Substitutions in a minibinder designed against an MBL fold metallo-hydrolase

The starting design is a 63-residue minibinder that sets its strands against a mostly loop-built surface of an MBL fold metallo-hydrolase from Gammaproteobacteria. No binding was measured, and every structure and outcome here comes from a structure prediction model.

Target sequence: MRFAYLGSGSRGNAAVISAGATHVLLDCGFPASEAERRLQRLGLEAADLAAVLVTHEHGDHIGGVSALARRHGLAVYMTLGTRAAGKMHPAVDVRVIDGHSPLTIDALEVLPYPVPHDARQPCQFVFHDGQWRLGVLSDAGCITPHIRDMLAPCDALAIEFNHDVDMLARGPYPPSLKTRVGGRLGHLSNCQSAALLADIGAERLQHLVLAHLSEQNNSPALAQQAAATALAVDPDWVQLADQADGLDWRQLAMR

Starting design: MKTLEIDPDSELDEKIKEKIKSVESLEEPIAKSSFVIRKYDDGSIFIFYMDGKKVTKVEVIKD

Here is the predicted structure of the unmutated complex.
């Protein structure tokens, strides 16, 4: 199994998870043509995708899904609440998922799980190829016991490190937006995500990717240091999914 | 912030029982397993885990 990012941040999120010839796109917050260009950076065409999975209806996750899926005849998997809020074109093949039961897409097992986030029916995903597990947590306001249970057995993690709490507090956002971002249905602070990592530990992890960093309320250095301190690892071992450049392939391999 | 797991089969506060019953009364759960997230007036957030119409786990997020 391997995974990569087309990009991550407030201006669009998309990741690719691959097992053999199976490629799944996780979210698409980019226009269809931009998503196609970013897939080509990874050596893929949109027609190589087996499916699109959608976490929730926020524009930076769903915004390009309808157009991309319609253009290439792609199946789109989402919760019923996300379908109701997301307004897919009627011609798109939407397949409703229940949000915490496993499903199979060719060589990938996909394990949805609910998260506290400000959307109709938001979920996140663990991916399993029969040997390795990848846990993704891109948008959540807080960590639940179920989130810990889903992520603890993973061999790789892509975890939201959205904001430094001091930068958010001192930053230029209106007070209502600061409260929403830092609230129970908002985004994880660097310290909240670091505490989760400390609970999980580094023993199983081949890769750690920090995702959904706020350009306004964070920095790569602050996020990397928080994660590295929590796991007692070198900051250079911690990777980031960039808004513009994404992240090139991370390969899970024999230990 | 505090996150609590609640067993719906345990001895429960009457208001929690009412919330569980309200969710179990929904006409059409989407699948044989699903979830419902609700925010209540006191600012608490409940995640109800469903098997068909039955709530099998609850997570509560409070200040």
């Amino acid at each position: 199994m391997r995974f990569a990012y087309l990009g991550s941040g407030s201006r669009g999120n998309a990741a690719v998870i691959s097992a053999g010839a199976t490629h799944v796109l996780l979210d698409c917050g980019f226009p269809a043509s931009e998503a196609e260009r970013r897939l080509q950076r990874l050596g893929l065409e949109a027609a190589d995708l087996a499916a699109v999975l959608v976490t929730h209806e926020h524009g930076d996750h769903i915004g390009g899904v309808s157009a991309l899926a319609r253009r290439h005849g792609l199946a789109v998997y989402m919760t019923l609440g996300t379908r109701a809020a997301g307004k897919m074109h009627p011609a798109v093949d939407v397949r409703v998922i229940d949000g915490h039961s496993p499903l199979t897409i060719d060589a990938l097992e996909v394990l949805p799980y609910p998260v506290p986030h400000d959307a109709r029916q938001p979920c996140q995903f663990v991916f399993h190829d029969g040997q390795w597990r990848l846990g993704v947590l891109s948008d959540a306001g807080c960590i639940t016991p179920h989130i810990r249970d889903m992520l603890a057995p993973c061999d790789a993690l892509a975890i939201e490190f959205n904001h430094d709490v001091d930068m958010l507090a001192r930053g230029p956002y209106p007070p209502s937006l600061k409260t929403r971002v830092g609230g129970r249905l908002g985004h994880l602070s660097n310290c909240q995500s670091a505490a989760l990592l400390a609970d999980i530990g580094a023993e199983r992890l081949q890769h750690l990717v920090l995702a959904h960093l706020s350009e306004q309320n964070n920095s790569p250095a602050l996020a990397q240091q928080a994660a590295a301190t929590a796991l007692a690892v070198d900051p250079d071992w911690v990777q980031l999914a960039d808004q513009a450049d994404g992240l090139d392939w991370r390969q899970l391999a024999m230990r | 912030m505090k996150t609590l797991e609640i067993d719906p089969d345990s001895e429960l506060d009457e208001k929690i029982k009412e919330k569980i019953k309200s969710v179990e009364s929904l006409e059409e759960p989407i699948a044989k397993s699903s979830f419902v997230i609700r925010k209540y007036d006191d600012g608490s957030i409940f995640i109800f885990y469903m098997d068909g119409k039955k709530v099998t786990k609850v997570e509560v997020i409070k200040d």

Binder residues F35, I37, I47 and Y49 cover a patch around target H100, P114 and P122, while binder M1, I45, I61 and D63 gather around target R184. Binder T3, K57 and E59 meet the target at and just before the helix carrying P145 and H146. Below, positions up to 63 are the binder's and higher numbers the target's. Each candidate is made from, and compared with, the working design, meaning the best so far.

With S to R at position 34 and D to P at position 63 introduced, predicted affinity falls sharply. Loop residue S34 lay against target D98, its backbone hydrogen bonded to H100, and D63 formed a salt bridge with R184. The model cannot place this candidate reliably. Arginine may be too bulky for the loop, though the pair does not isolate it.

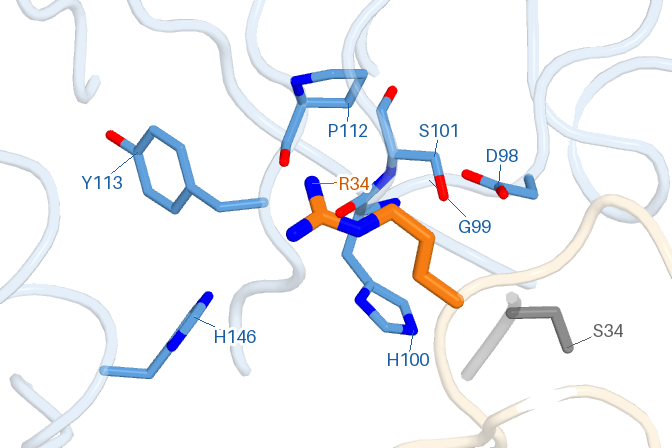
S to R at position 34, overlaid on the earlier pose near target D98, G99 and H100, with the old side chain gray, the new one orange and target residues blue. These views use one predicted model apiece and draw its polar contacts as dashes; the text goes by what most predictions agree on, which may be fewer bonds.

According to the structural model, S to E at position 44 with D to S at position 63 greatly decreases binding. S44, on the third strand, only grazed target R184, and serine at 63 cannot form a salt bridge. No dependable pose emerges, and the old contacts do not explain so large a loss.

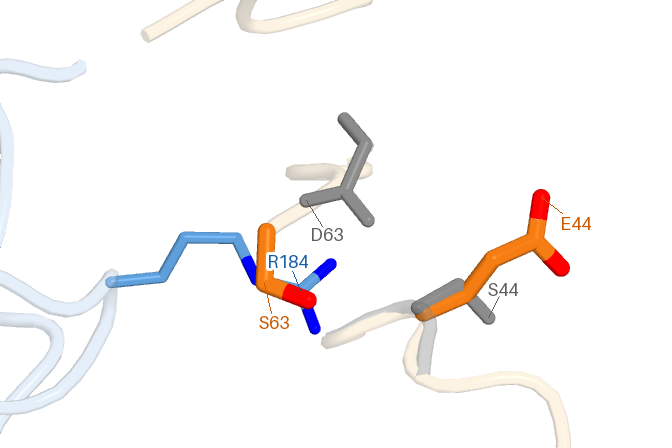
S to E at position 44 and D to S at position 63, overlaid on the earlier pose beside target R184.

For F to Y at position 35, predicted binding goes far down. On the second strand, F35 nestles among target G99, H100, P114, Q121 and C123. Tyrosine hydrogen bonds to the backbone of Q121 and P122 but gives up packing on H100 and C123, and binder S34 loses its bond to H100. The hydroxyl seems to unseat the ring from a snug site.

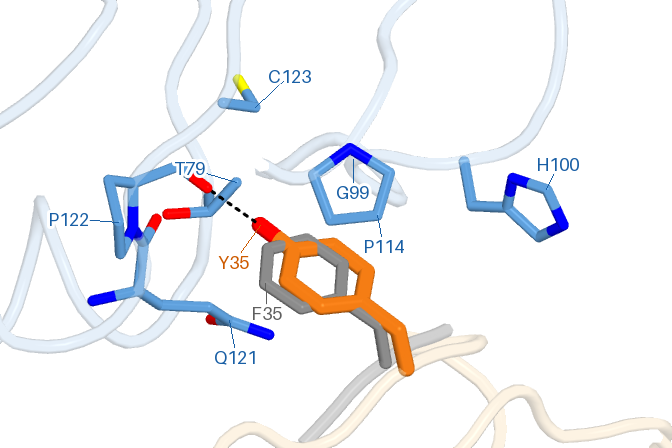
F to Y at position 35 among target G99, H100, P114, Q121, P122 and C123.

After T to V at position 3 and Y to F at position 49, the binder is expected to gain affinity over the working design. V3, on the first strand, keeps the packing on target T144 and P145 but lacks threonine's bond to the I143 backbone. F49, on the third, retains H100, P114 and H146. Binder I47 now reaches P116, and E59 bonds to T144. Shedding hydroxyls may make these surfaces cheaper to bury, though neither substitution can take sole credit. Both are carried forward.

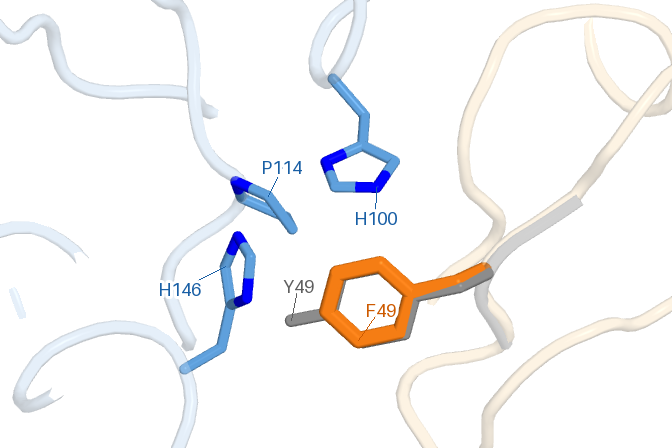
Y to F at position 49 beside target H100, P114 and H146.

Once M to K at position 1 and D to E at position 63 are introduced, computed affinity drops steeply. M1 rested on target C142 and R184, and D63 paired with that arginine. The binder's placement becomes uncertain. Since glutamate preserves the negative charge, a lysine brought near R184 is the likelier, but unproven, cause.

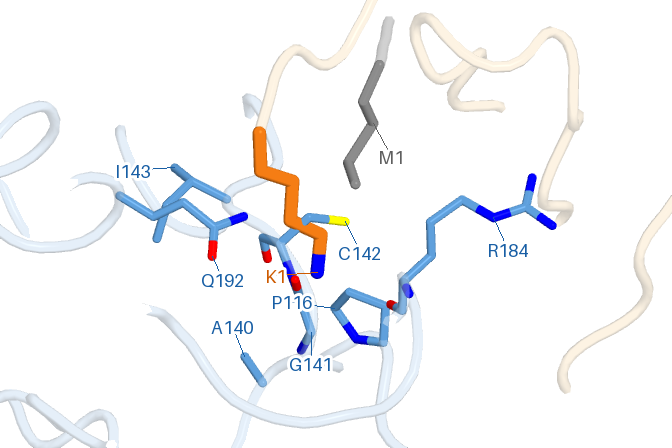
M to K at position 1, overlaid on the earlier pose near target C142, I143 and R184.

In the model, E to Y at position 59 strongly decreases binding. E59, on the fourth strand, hydrogen bonds to target T144 and the H146 backbone. Tyrosine keeps the backbone bond and lies across T144, P145 and H146, but the T144 bond disappears, as does binder K57's bond to H146. Added packing, and new bonds from binder S34 to D98, apparently cannot replace this polar network.

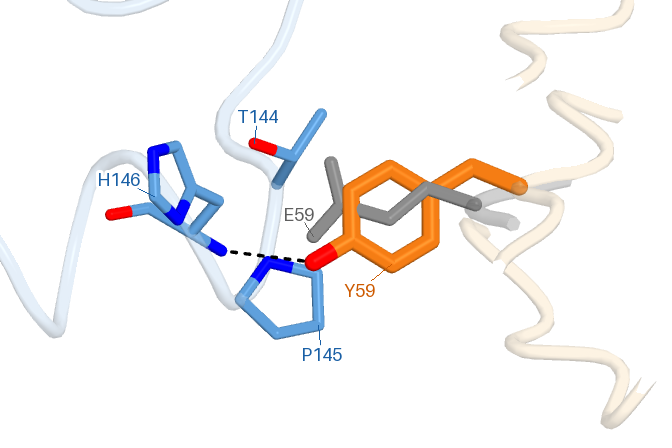
E to Y at position 59 beside target T144, P145 and H146.

With E to Q at position 59, predicted binding goes down heavily. Glutamine, though close to glutamate in shape, only brushes target T144 and H146. Binder K57 again loses H146, and I30 leaves Q121, while S34 gains a bond to D98. Both replacements point to the carboxylate, whose charge suits the start of a helix and may also hold K57 in place.

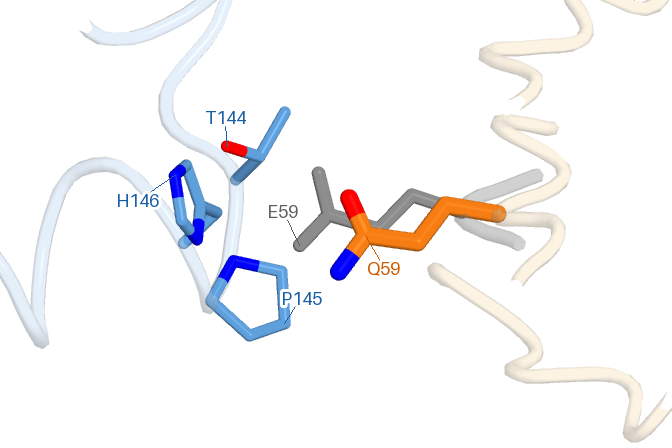
E to Q at position 59 beside target T144, P145 and H146.

After S to G at position 34, the binder shows a predicted gain in affinity. In the working design, serine lay on target D98 and bonded to the G99 backbone, whereas glycine bonds through its own backbone to H100. Neighboring S33 gains packing on L80 and a backbone bond to Q121, although I30 leaves Q121 and K39 approaches the like charge of R184. Glycine's flexibility probably lets the loop settle better. The substitution is kept.

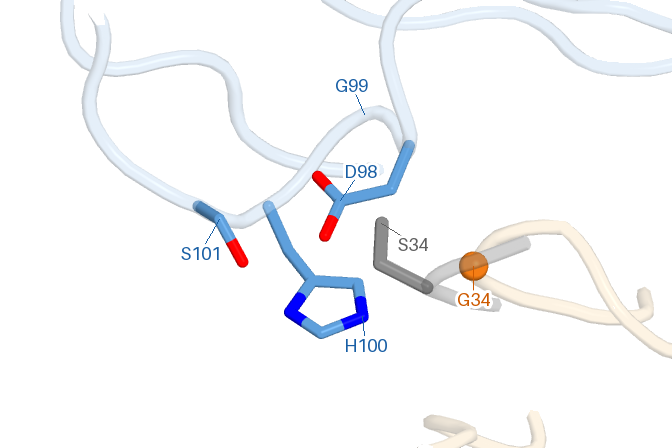
S to G at position 34 near target D98, G99 and H100.

With E to Q at position 28 and K to F at position 57 introduced, modelled affinity falls a long way. Loop residue E28 had little contact with target R120, whereas K57, on the fourth strand, packed against H146 and hydrogen bonded to it. No trustworthy pose results. Phenylalanine cannot make that bond, a plausible cause that the pairing leaves unconfirmed.

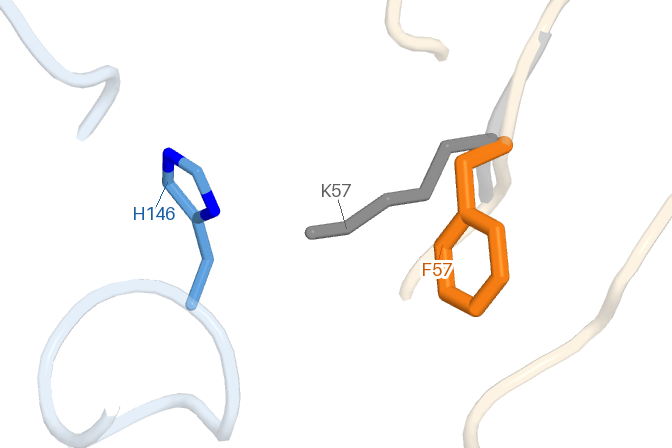
K to F at position 57, overlaid on the earlier pose beside target H146.

According to the model, V to L at position 36, I to Q at position 37 and R to L at position 38 together increase binding. Of these second-strand positions, only 37 touches the target steadily, trading packing on P122 for a hydrogen bond to the H117 backbone. Binder I30 shifts from L80 to Q121, and S33 loses its backbone bond to Q121. The amide may satisfy an exposed backbone group, but the leucines could also help by steadying the fold. All three join the working design.

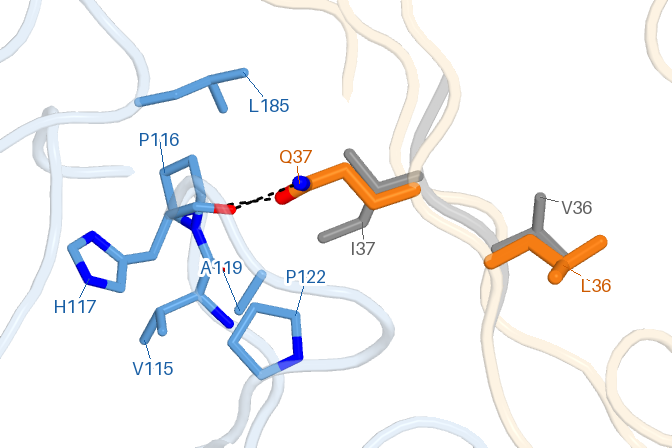
I to Q at position 37 and V to L at position 36, with target P116, H117 and P122.

For K to A at position 62, predicted binding stays about level. Either side chain, at the end of the fourth strand, scarcely meets target R184, so there seems little to gain or lose. The working design keeps lysine.

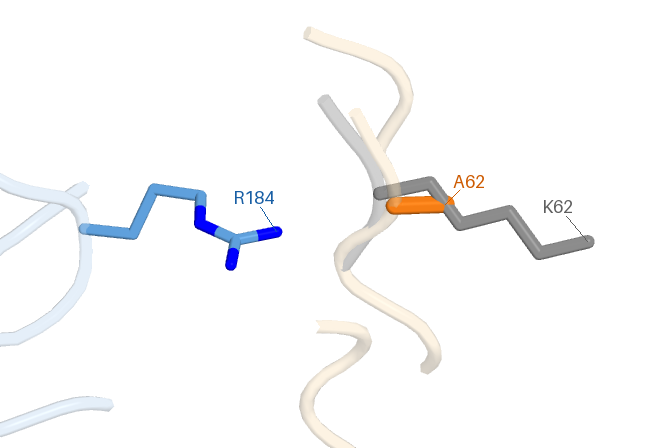
K to A at position 62 near target R184.

After L to Y at position 4 and P to K at position 29, the binder is expected to suffer a large loss in affinity. Position 4 has no lasting target contact either way. Loop residue P29 skimmed target L80, while K29 forms a salt bridge with D98, and binder V3 and E5 both come off P145. Losing proline's rigidity, or reaching for D98, may shift the binder at a cost the salt bridge cannot repay.

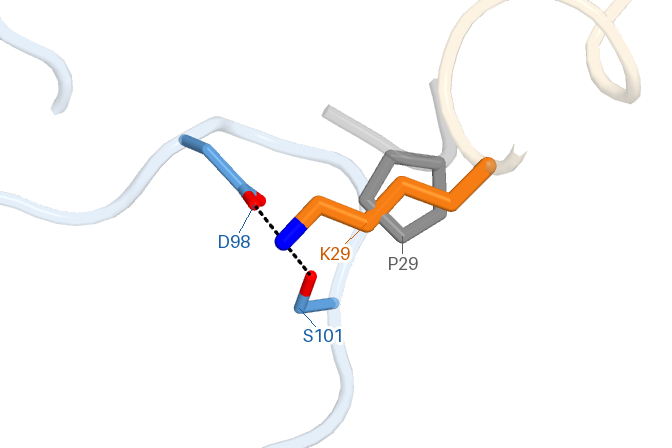
P to K at position 29 near target D98 and S101, with the earlier binder overlaid on the new pose.

With I to L at position 47 introduced, computed affinity holds roughly steady. Both third-strand side chains rest on target P116, which suggests that this contact needs nonpolar bulk more than a particular branching. Isoleucine stays.

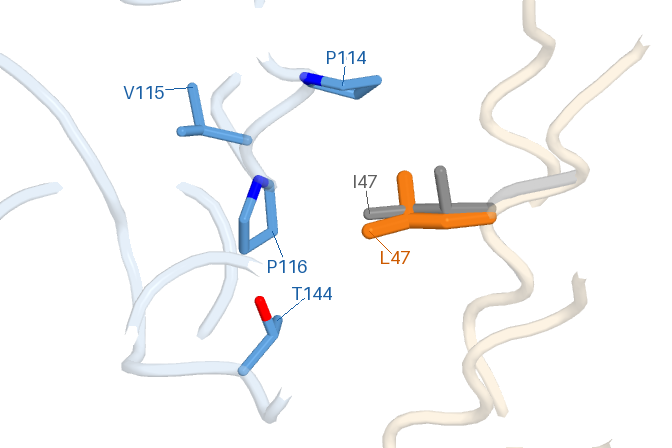
I to L at position 47 near target P114, V115 and P116.

The model indicates that F to M at position 35, K to A at position 39 and K to M at position 57 together decrease binding severely. Alanine removes a positive charge near target R184, but the F35 ring and the K57 bond to H146 also go, and the pose cannot be determined. Either loss could outweigh the relief from repulsion.

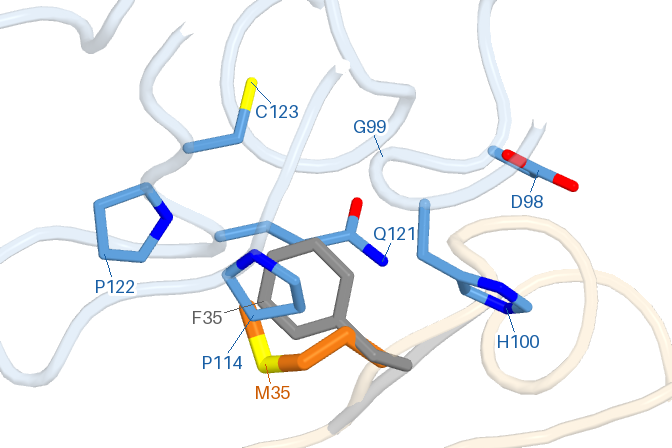
F to M at position 35, overlaid on the earlier pose among target G99, P114, Q121, P122 and C123.

With L to Y at position 4 and S to N at position 33, predicted binding stays much where it was. S33 lay on target L80 and bonded to Q121, while N33 holds only Q121, through its backbone. Y4 grazes P145, V3 slips off it, and I61 loses a backbone bond to R184. Neither substitution is adopted. Tolerance of Y4 here suggests that position 29 caused the earlier loss.

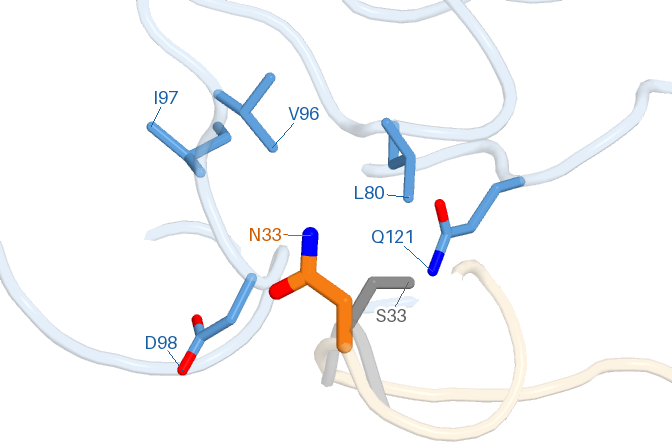
S to N at position 33 near target L80, D98 and Q121.

After D to P at position 63, the binder shows approximate parity in predicted affinity with the working design. The salt bridge to target R184 vanishes, but the backbone of binder K62 bonds to that arginine, perhaps compensating. The bridge thus appears dispensable here, which casts suspicion on the partner substitutions at 34, 44 and 1 in earlier candidates. Aspartate is retained.

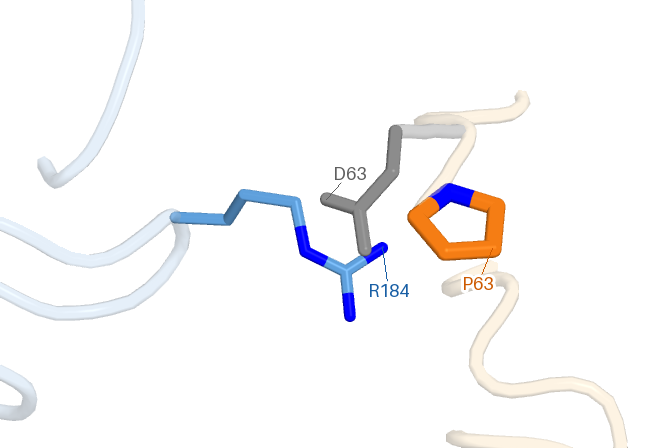
D to P at position 63 beside target R184.

With F to W at position 49, K to P at position 57 and E to S at position 59 introduced, predicted affinity falls drastically. All three original residues met target H146, and the model finds no convincing placement without them. Tryptophan may crowd H100 and P114, proline may disrupt the strand, and serine lacks glutamate's reach and charge. Their shares cannot be separated.

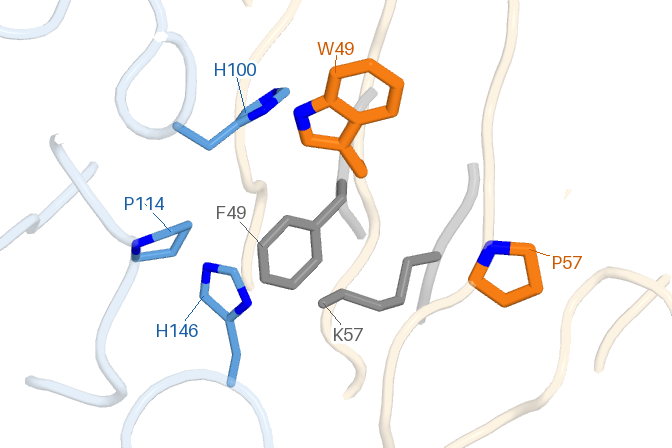
F to W at position 49 and K to P at position 57, overlaid on the earlier pose near target H100, P114 and H146.

The best design overall carries V3, G34, L36, Q37, L38 and F49. It is predicted to bind far better than the start, with a confidently modelled interface.

Final design: MKVLEIDPDSELDEKIKEKIKSVESLEEPIAKSGFLQLKYDDGSIFIFFMDGKKVTKVEVIKD

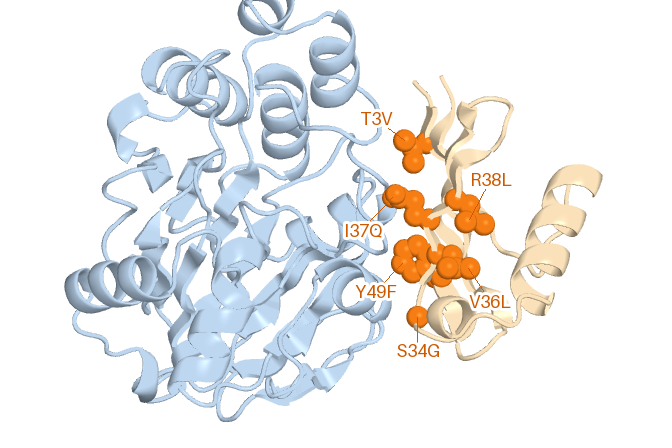
The whole final complex, with the target pale blue, the binder pale orange and side chains that differ from the start as orange spheres.

Against this target, the predictions favor a nonpolar center with precise polar contacts around it. The center uses phenylalanine at binder position 35 against target P114, P122 and C123, phenylalanine at 49 between H100 and H146, and isoleucine or leucine at 47 on P116. Binder M1, I45 and I61 supply nonpolar packing around target R184, and V3 covers T144 and P145. At the edges, the predictions favor glycine at 34, glutamate at 59 for T144 and H146, and probably lysine at 57 beside it. Glutamine at 37, bonded to the H117 backbone, is supported only together with L36 and L38, just as V3 and F49 are supported only as a pair.

Positions 62 and 63 appear more forgiving. The predictions disfavor a hydroxyl on the ring at 35 and either uncharged replacement tried alone at 59. Less certainly, they argue against positive side chains at 1, 29 and 34 and against replacing K57. A new hydrogen bond or salt bridge is no assurance of a predicted gain when established contacts are lost with it.